The target, a NIPSNAP family containing protein from Pseudomonadota, had the sequence: MINQLRIYEIFEPNKAAFHARFRDHAMRIMKRYGFELVGMWEAQSAQRLEFVYILAWPDLETKNRSWAAFMADEEWSEIKRASRACHGDLVGVIEDRIMTPTDYAPRTGTA

The starting binder, a nanobody of 118 residues, had the sequence: EVQLVESGGGLVQPGRSLTLSCAASGFTIDDYWMGWYRQAPGKQRELVAAIRGIIPYYADSVKGRFTISRDNAKNSIYLQMNSLRPEDTALYYCAARLSWYYPESSYWGQGTQVTVSS

Here is the predicted structure of the unmutated complex.
Amino acid sequence: MINQLRIYEIFEPNKAAFHARFRDHAMRIMKRYGFELVGMWEAQSAQRLEFVYILAWPDLETKNRSWAAFMADEEWSEIKRASRACHGDLVGVIEDRIMTPTDYAPRTGTA
Amino acid sequence: EVQLVESGGGLVQPGRSLTLSCAASGFTIDDYWMGWYRQAPGKQRELVAAIRGIIPYYADSVKGRFTISRDNAKNSIYLQMNSLRPEDTALYYCAARLSWYYPESSYWGQGTQVTVSS
């Protein structure tokens, strides 16, 4: 099992549109392709506003296949095109890290 | 009541094929990693194959020989087992796992026996 940290730069003028697109469309389409969202946060640094989320995967090969399939999804592609036409790009810089859980991390609860 | 019911096990000669089925009731499989696990006598239970959405996972020992599939309309999963070997002999369990991160989220079937012998 591995985790994937995603950090998106997002923009104050369009953050409502970003959250609507992620909440109402991206999460639903990600489910088609085996995505498990562990958690999601907004974060503010001195330099930018961020949307941070963590994924869980059984292995790297599955993560790569799922991401390829999600990015090729025609419904997702059309949603991105439409939102870009209305608002421009909703996401700036993307940081992406593969992480291995520590054996002492608290992981109790139901998904 | 949540139930997972496996079927399709049996005795088969090496090199032959079997198809296992698992029907789920009491929940919809859409949001789960649906999977097949196996346990041979004296061995630990091991994950064989799993599927969520359209994305499958296979253990190295079965890649190229086994194929997992799902049918959401029948609320069921299947395991096509080709080129069976004596070491594939085990009790095969269907399982539903909601989360890789939160391990407490799983349902289990009772198992179906697969025996590969001359």

The site ran across target residues Lys31 to Val38 and Ala56 to Ser66, both mixtures of helix, loop and strand, and took in the two ends of the target chain. The nanobody met it mainly through its binding loops. In CDR1, Asp31 formed a salt bridge with target Lys31 and Trp33 rested on target Pro58. CDR2 lay against target Arg32 to Gly34 and the region around Arg65, while CDR3 reached from target Glu36 to the tail, Arg107 to Ala111. Numbering is sequential along each chain and follows no antibody scheme.

Binding was never measured; every structure and effect described here was computed. Each step was compared with the best design up to that point, called the reference.

In the first step, the predicted effect of Ile54Trp with Tyr102Leu on binding was about neutral. Trp54 kept the backbone hydrogen bond to target Arg32 but leaned on that residue instead of target Tyr33. Binder Tyr102 had lain along the target's tail, whereas leucine only grazed Arg107. Binder Glu104 lost its hydrogen bond to target Gly109, and binder Trp100 gained contact with target Met1 and Ala56. Gains and losses may have cancelled, and the starting design remained the reference.

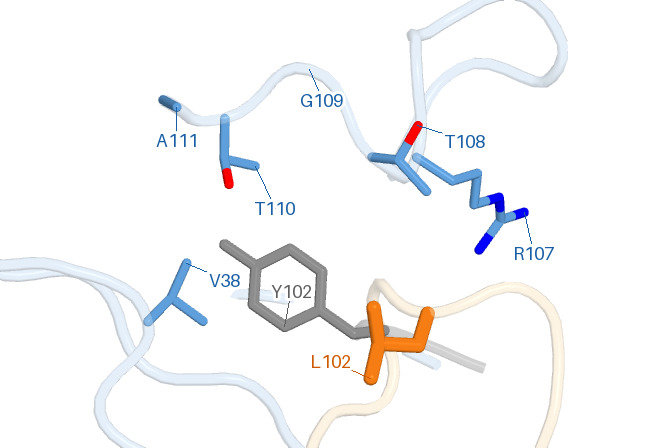
Tyr102Leu is shown beside target Val38 and Arg107 to Ala111, with the old side chain gray, the new one orange and target residues blue. Each close-up shows one of several predicted models, with close polar atoms joined by dashes; the text goes by what most predictions agree on, which may be fewer bonds.

The second step concerned Tyr101Asn, which was predicted to help binding greatly. The tyrosine in CDR3 had rested against target Val38 and Arg107; asparagine instead made a hydrogen bond to target Asn3. Binder Arg52 also gained contact with target Phe35 and Glu36, and binder Trp100 with target Met1, although the bond from binder Glu104 to the tail was lost. A small amide probably suited this spot because it found a polar partner and let its neighbors settle closer. The replacement was carried forward.

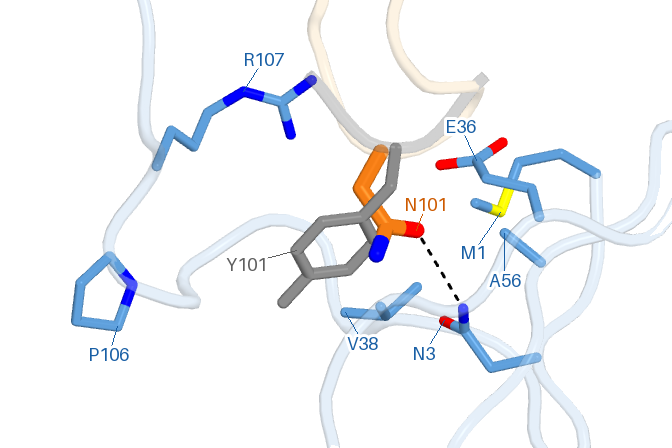
Tyr101Asn is shown with target Met1, Asn3, Val38 and Arg107.

Given Leu98Gly, the model expected improved binding, and this replacement also entered the reference. Leu98, in CDR3, by now only brushed target Glu36, and glycine did the same, so the contacts did not explain the gain. Glycine allows backbone angles that other residues resist, which may have eased the fit of the loop.

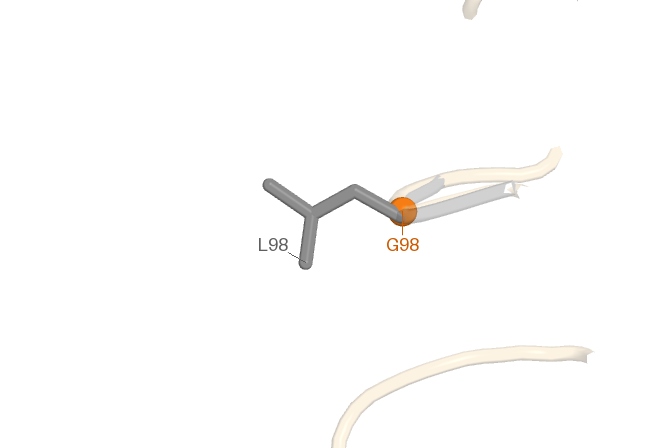
Leu98Gly is shown with no target residue near enough to be drawn.

The computed effect of Asn101Leu with Tyr102Ser was a large reduction in binding. Leu101 touched target Met1 and Val38, but its hydrocarbon side chain could not keep the hydrogen bond to target Asn3. Binder Tyr102 had bonded to the backbone of target Thr108 and lain against Thr108 and Gly109, whereas serine scarcely reached Gly109. Binder Ile55 also lost contact with target Gly34. Either replacement could have contributed, and neither was kept.

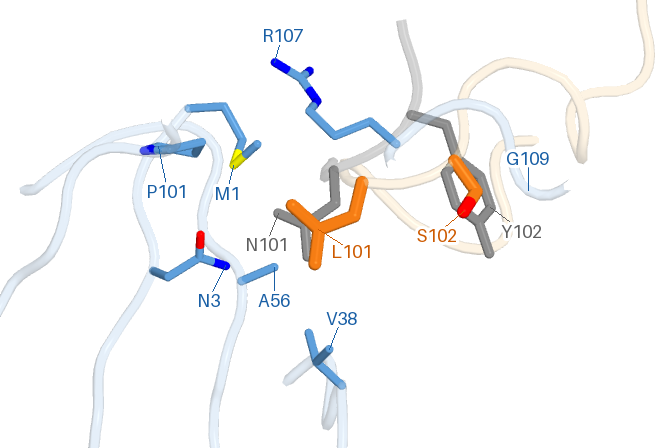
Asn101Leu and Tyr102Ser are shown with target Met1, Asn3, Val38 and Gly109.

The next step paired Tyr57His with Tyr102Ser. Predicted binding hardly changed, and the reference stood. In CDR2, Tyr57 had lain on target Pro58 and Asp59; histidine kept the proline contact and made a hydrogen bond to target Thr62. Ser102 again only skimmed the tail, binder Arg52 parted from target Phe35, and the salt bridge from framework Lys63 to target Glu61 disappeared. That serine was tolerated here cast suspicion on Asn101Leu in the previous step, although His57 might have masked a cost.

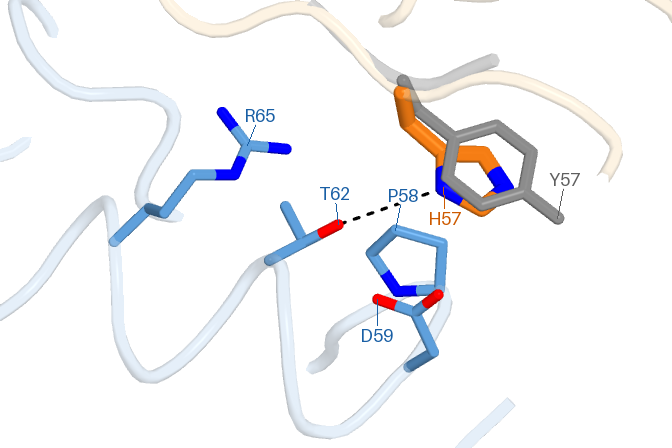
Tyr57His is shown with target Pro58, Asp59, Thr62 and Arg65.

With Ser106Asp, the model expected greatly diminished binding and could no longer place the nanobody reliably. This CDR3 serine had no persistent contact with the target, so no lost interaction accounted for the result. The added negative charge may have disturbed the loop or its approach to the target. Serine was retained.

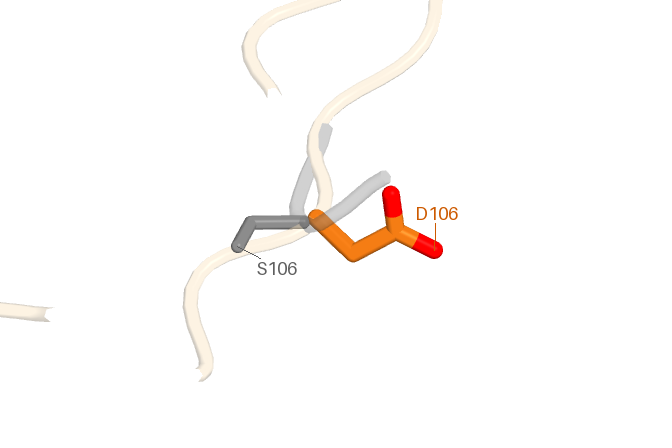
Ser106Asp is overlaid on the reference pose, with no target residue near enough to be drawn.

Judged against the reference, the effect of Trp100Ile was a steep fall in predicted binding. Trp100, in CDR3, had nestled against target Met1, Ala56, Trp57 and Pro58, with a backbone hydrogen bond to target Glu36. The variant yielded no trustworthy complex and was discarded. Isoleucine is hydrophobic too, but it presumably could not cover the surface spanned by the broad, flat indole ring.

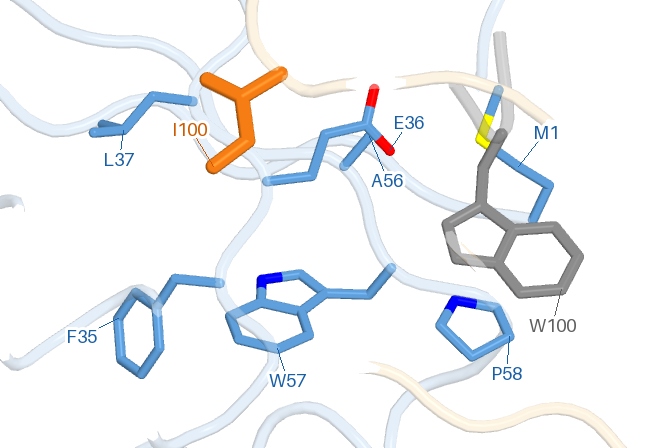
Trp100Ile is overlaid on the reference pose among target Met1, Glu36, Ala56, Trp57 and Pro58.

Gly53His and Ile55Lys came next, and together they were predicted to hurt binding severely. In CDR2, Gly53 had sat lightly against target Lys31, Arg32 and Gly34, while Ile55 pressed on target Tyr33, Gly34 and Ser66. The variant's position on the target was uncertain. Histidine may have crowded a tight approach, or lysine may have brought charge into a place suited to a nonpolar group. Both were dropped.

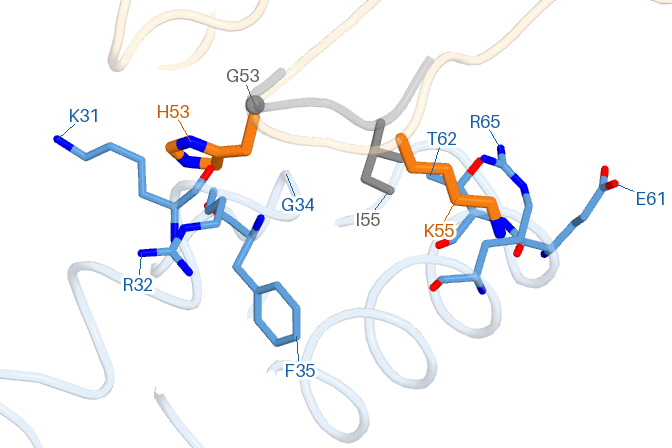
Gly53His and Ile55Lys are overlaid on the reference pose near target Lys31, Arg32, Gly34 and Arg65.

Given Ile54His, the model expected much weaker binding, and isoleucine stayed. Histidine preserved both the backbone hydrogen bond to target Arg32 and the contact with target Tyr33, and it added packing against Arg32. The only loss was between binder Ile55 and target Gly34, which hardly explained so large an effect. The more polar ring may have seated this part of CDR2 less well.

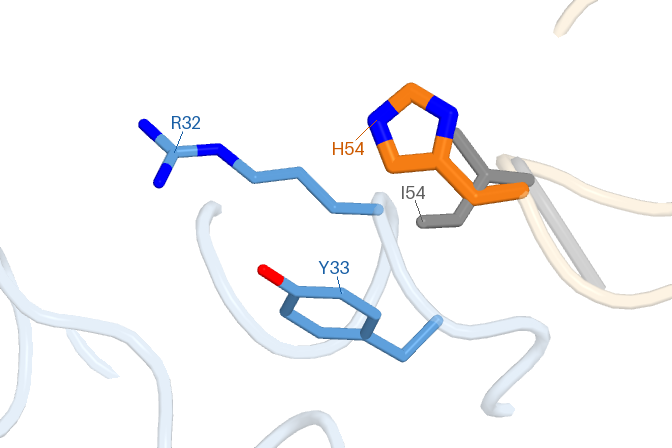
Ile54His is shown with target Arg32 and Tyr33.

The modelled effect of Arg52Thr with Ser99Lys was a large loss of binding, with no dependable placement of the nanobody. Binder Arg52 had stretched along target Gly34 to Glu36 and bonded to the backbone of Phe35, while binder Ser99 made a hydrogen bond to target Glu36. Threonine probably lacked the reach, and lysine, though opposite in charge to the glutamate, may have been too long. The pair was rejected without their effects being separated.

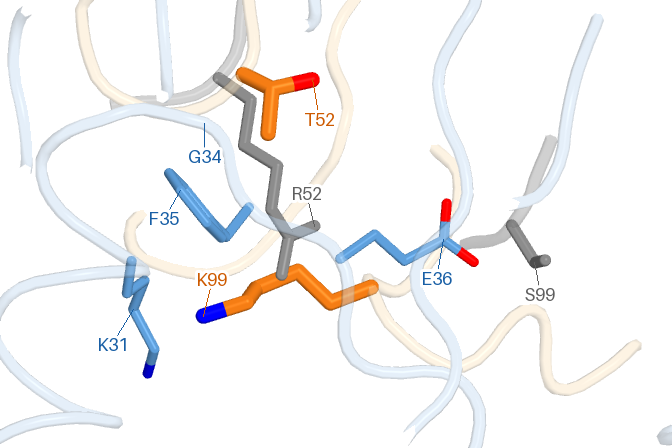
Arg52Thr and Ser99Lys are overlaid on the reference pose beside target Lys31, Gly34, Phe35 and Glu36.

The following step combined Arg52Ser with Tyr102Gln. The pair was predicted to hurt binding badly and was set aside. No convincing complex emerged once the arginine along target Gly34 to Glu36 and the aromatic ring on target Thr108 and Gly109 were gone. Both variants that shortened binder residue 52 had thus fared poorly, which suggested a need for arginine, although each carried a second replacement.

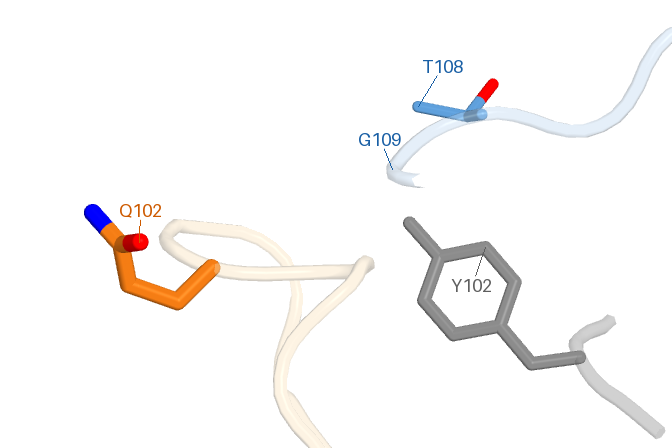
Tyr102Gln is overlaid on the reference pose beside target Thr108 and Gly109.

For Ser99Leu with Asn101Leu, the model expected sharply diminished binding. The original side chains had made hydrogen bonds to target Glu36 and Asn3, respectively. Leu99 merely grazed the glutamate, Leu101 held no lasting contact, and binder Trp100, between them, came away from target Trp57 and Pro58. The small polar residues may therefore have helped to position the tryptophan, and both were retained.

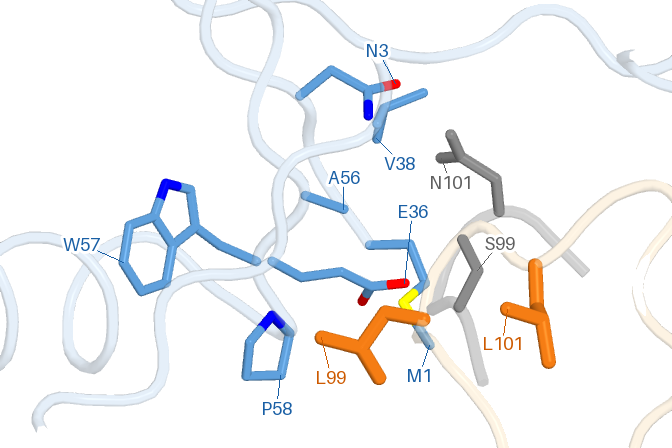
Ser99Leu and Asn101Leu are shown with target Asn3, Glu36, Trp57 and Pro58.

The effect of Trp100Lys on predicted binding was a large reduction, and the model settled on no clear arrangement of the two proteins. A slender, charged chain seemed a poor substitute for the ring that had covered target Met1 and Ala56 to Pro58, even with target Glu36 nearby. The reference was unchanged.

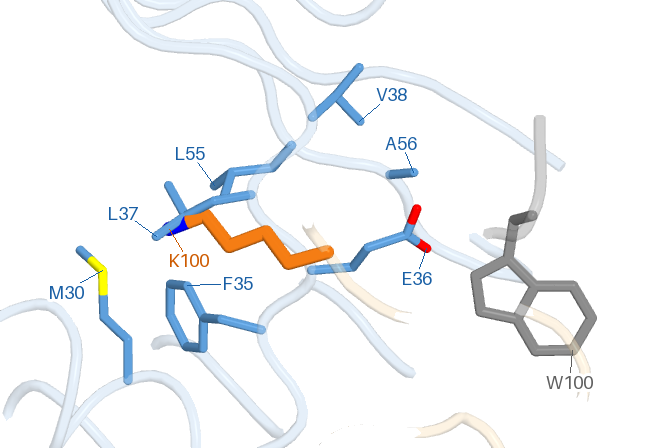
Trp100Lys is overlaid on the reference pose among target Phe35, Glu36, Val38 and Ala56.

Trp100Arg followed, and it was predicted to hurt binding greatly as well. The variant could not be placed with confidence and was not kept. Arginine has a flat end group that can stack, but it is charged and strongly hydrated. Together with the isoleucine and lysine results, this suggested that the patch around target Pro58 called for a large aromatic surface.

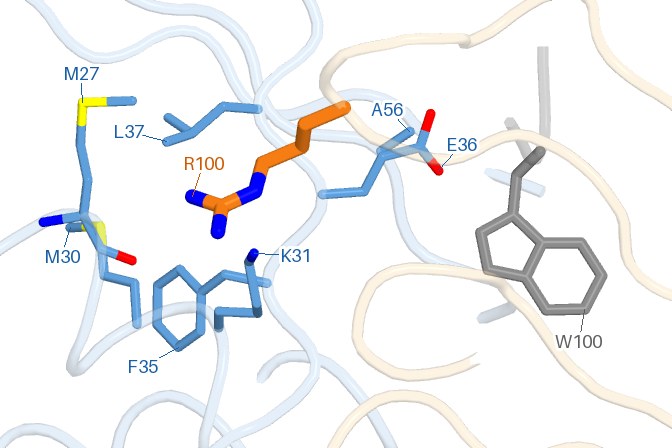
Trp100Arg is overlaid on the reference pose among target Met30, Phe35, Glu36 and Ala56.

Given Asp30Ser and Tyr102Phe, the model expected far weaker binding, and neither was adopted. Residue 30, in CDR1, only brushed target Lys31 before and after. Phenylalanine, which lacks the tyrosine hydroxyl, made no hydrogen bond to target Thr108 and shifted onto target Arg107. Binder Arg52 and Ile55 also lost their respective contacts with target Phe35 and Gly34. The missing hydroxyl was not a sufficient explanation, since leucine and serine had been tolerated at position 102 in other pairings.

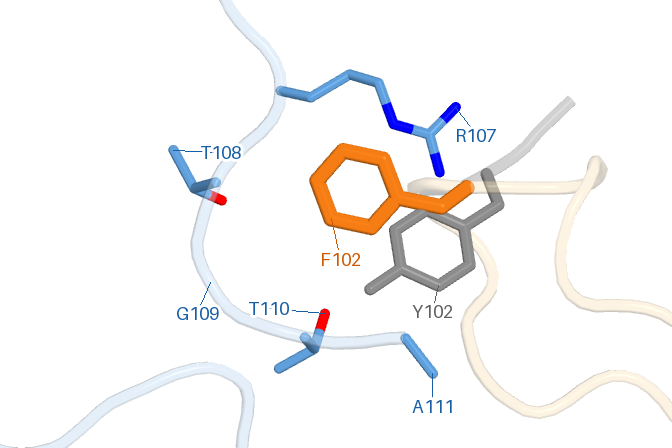
Tyr102Phe is shown with target Arg107 to Ala111.

The computed effect of Tyr57His with Ser105Pro was an improvement in binding, and both joined the reference. As before, histidine stayed on target Pro58 and exchanged contact with target Asp59 for a hydrogen bond to target Thr62, while binder Lys63 lost its salt bridge. Residue 105, in CDR3, had no stable target contact as serine or as proline. The new hydrogen bond, a loop stiffened by proline, or both could have been responsible.

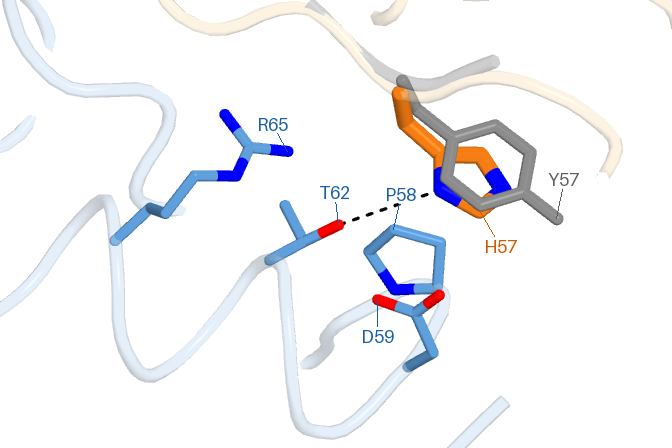
Tyr57His is shown beside target Pro58, Asp59, Thr62 and Arg65.

The next step concerned Ile55Asp, which was predicted to hurt binding severely. Isoleucine had fitted against target Tyr33, Gly34 and Ser66, whereas the aspartate variant had no well-defined bound position. Stripping water from a carboxylate is costly, and this patch probably offered little in return. Isoleucine was kept.

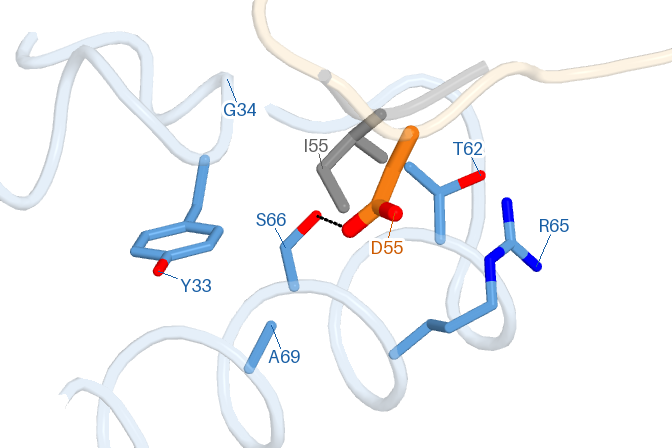
Ile55Asp is shown with target Tyr33, Gly34, Arg65 and Ser66.

With Ser99Leu alone, the model expected greatly diminished binding, so serine remained. Leucine lay against target Glu36 but could not replace the serine's hydrogen bond to it. Binder Asn101 also lost its bond to target Asn3, and binder Ile55 its contact with target Gly34. This step isolated position 99 and suggested that its small hydroxyl side chain helped to align the wider interface.

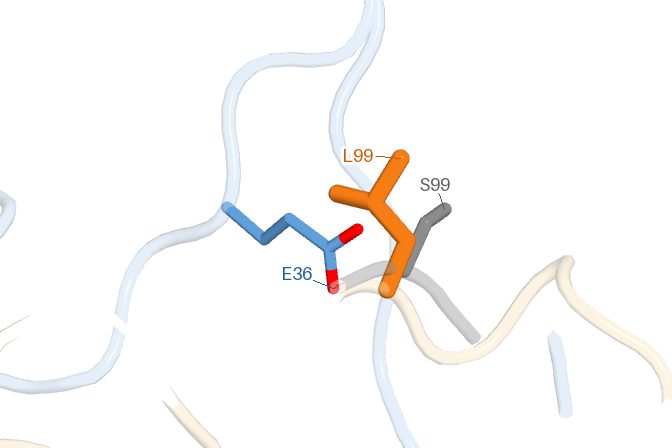
Ser99Leu is shown with target Glu36.

The predicted effect of Ser106Val was roughly neutral, and the reference stood. Binder Ser106 by now touched target Ala111, as did valine. Binder Asn101 gained a backbone hydrogen bond to target Arg107, while binder Arg52 lost contact with target Glu36. The tolerance of valine hinted that aspartate's earlier cost arose more from charge than from size, although the reference had changed in between.

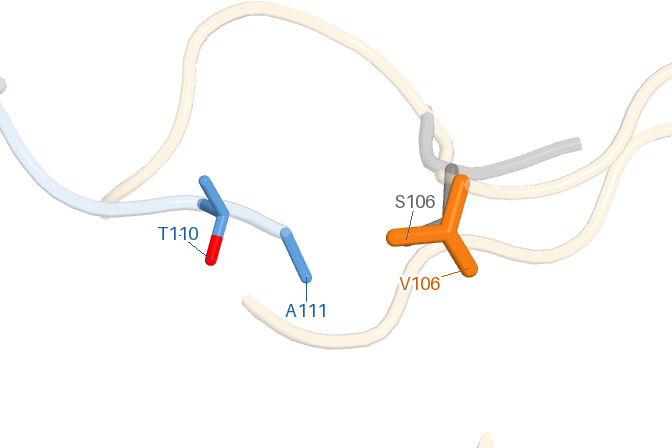
Ser106Val is shown with target Thr110 and Ala111.

The best design overall carried Tyr57His, Leu98Gly, Tyr101Asn and Ser105Pro. It was predicted to bind far better than the starting nanobody, and its interface was modelled with confidence.

Its sequence was: EVQLVESGGGLVQPGRSLTLSCAASGFTIDDYWMGWYRQAPGKQRELVAAIRGIIPHYADSVKGRFTISRDNAKNSIYLQMNSLRPEDTALYYCAARGSWNYPEPSYWGQGTQVTVSS

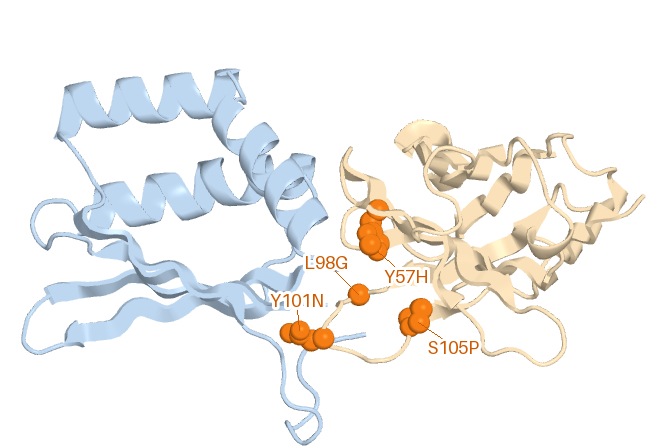
The final complex is shown with the target pale blue, the binder pale orange and the side chains that differ from the start as orange spheres.

Against this target, the predictions favored a binder with a large aromatic residue between two small polar ones in CDR3: Trp100 on target Met1 and Ala56 to Pro58, Ser99 bonded to target Glu36, and Asn101 bonded to target Asn3. In CDR2 they favored nonpolar side chains at positions 54 and 55, beside target Arg32 to Gly34. Glycine was preferred to leucine at binder position 98, perhaps for the shape of the loop. Support for the binder's long Arg52, hydrogen-bonding His57 and rigid Pro105 came only from paired replacements, and the evidence for Tyr102 was mixed. The changes to avoid in the binder, according to the model, were aliphatic or positively charged substitutes for Trp100, leucine at 99, bulky residues at 101, histidine at 54, and aspartate at 55 or 106.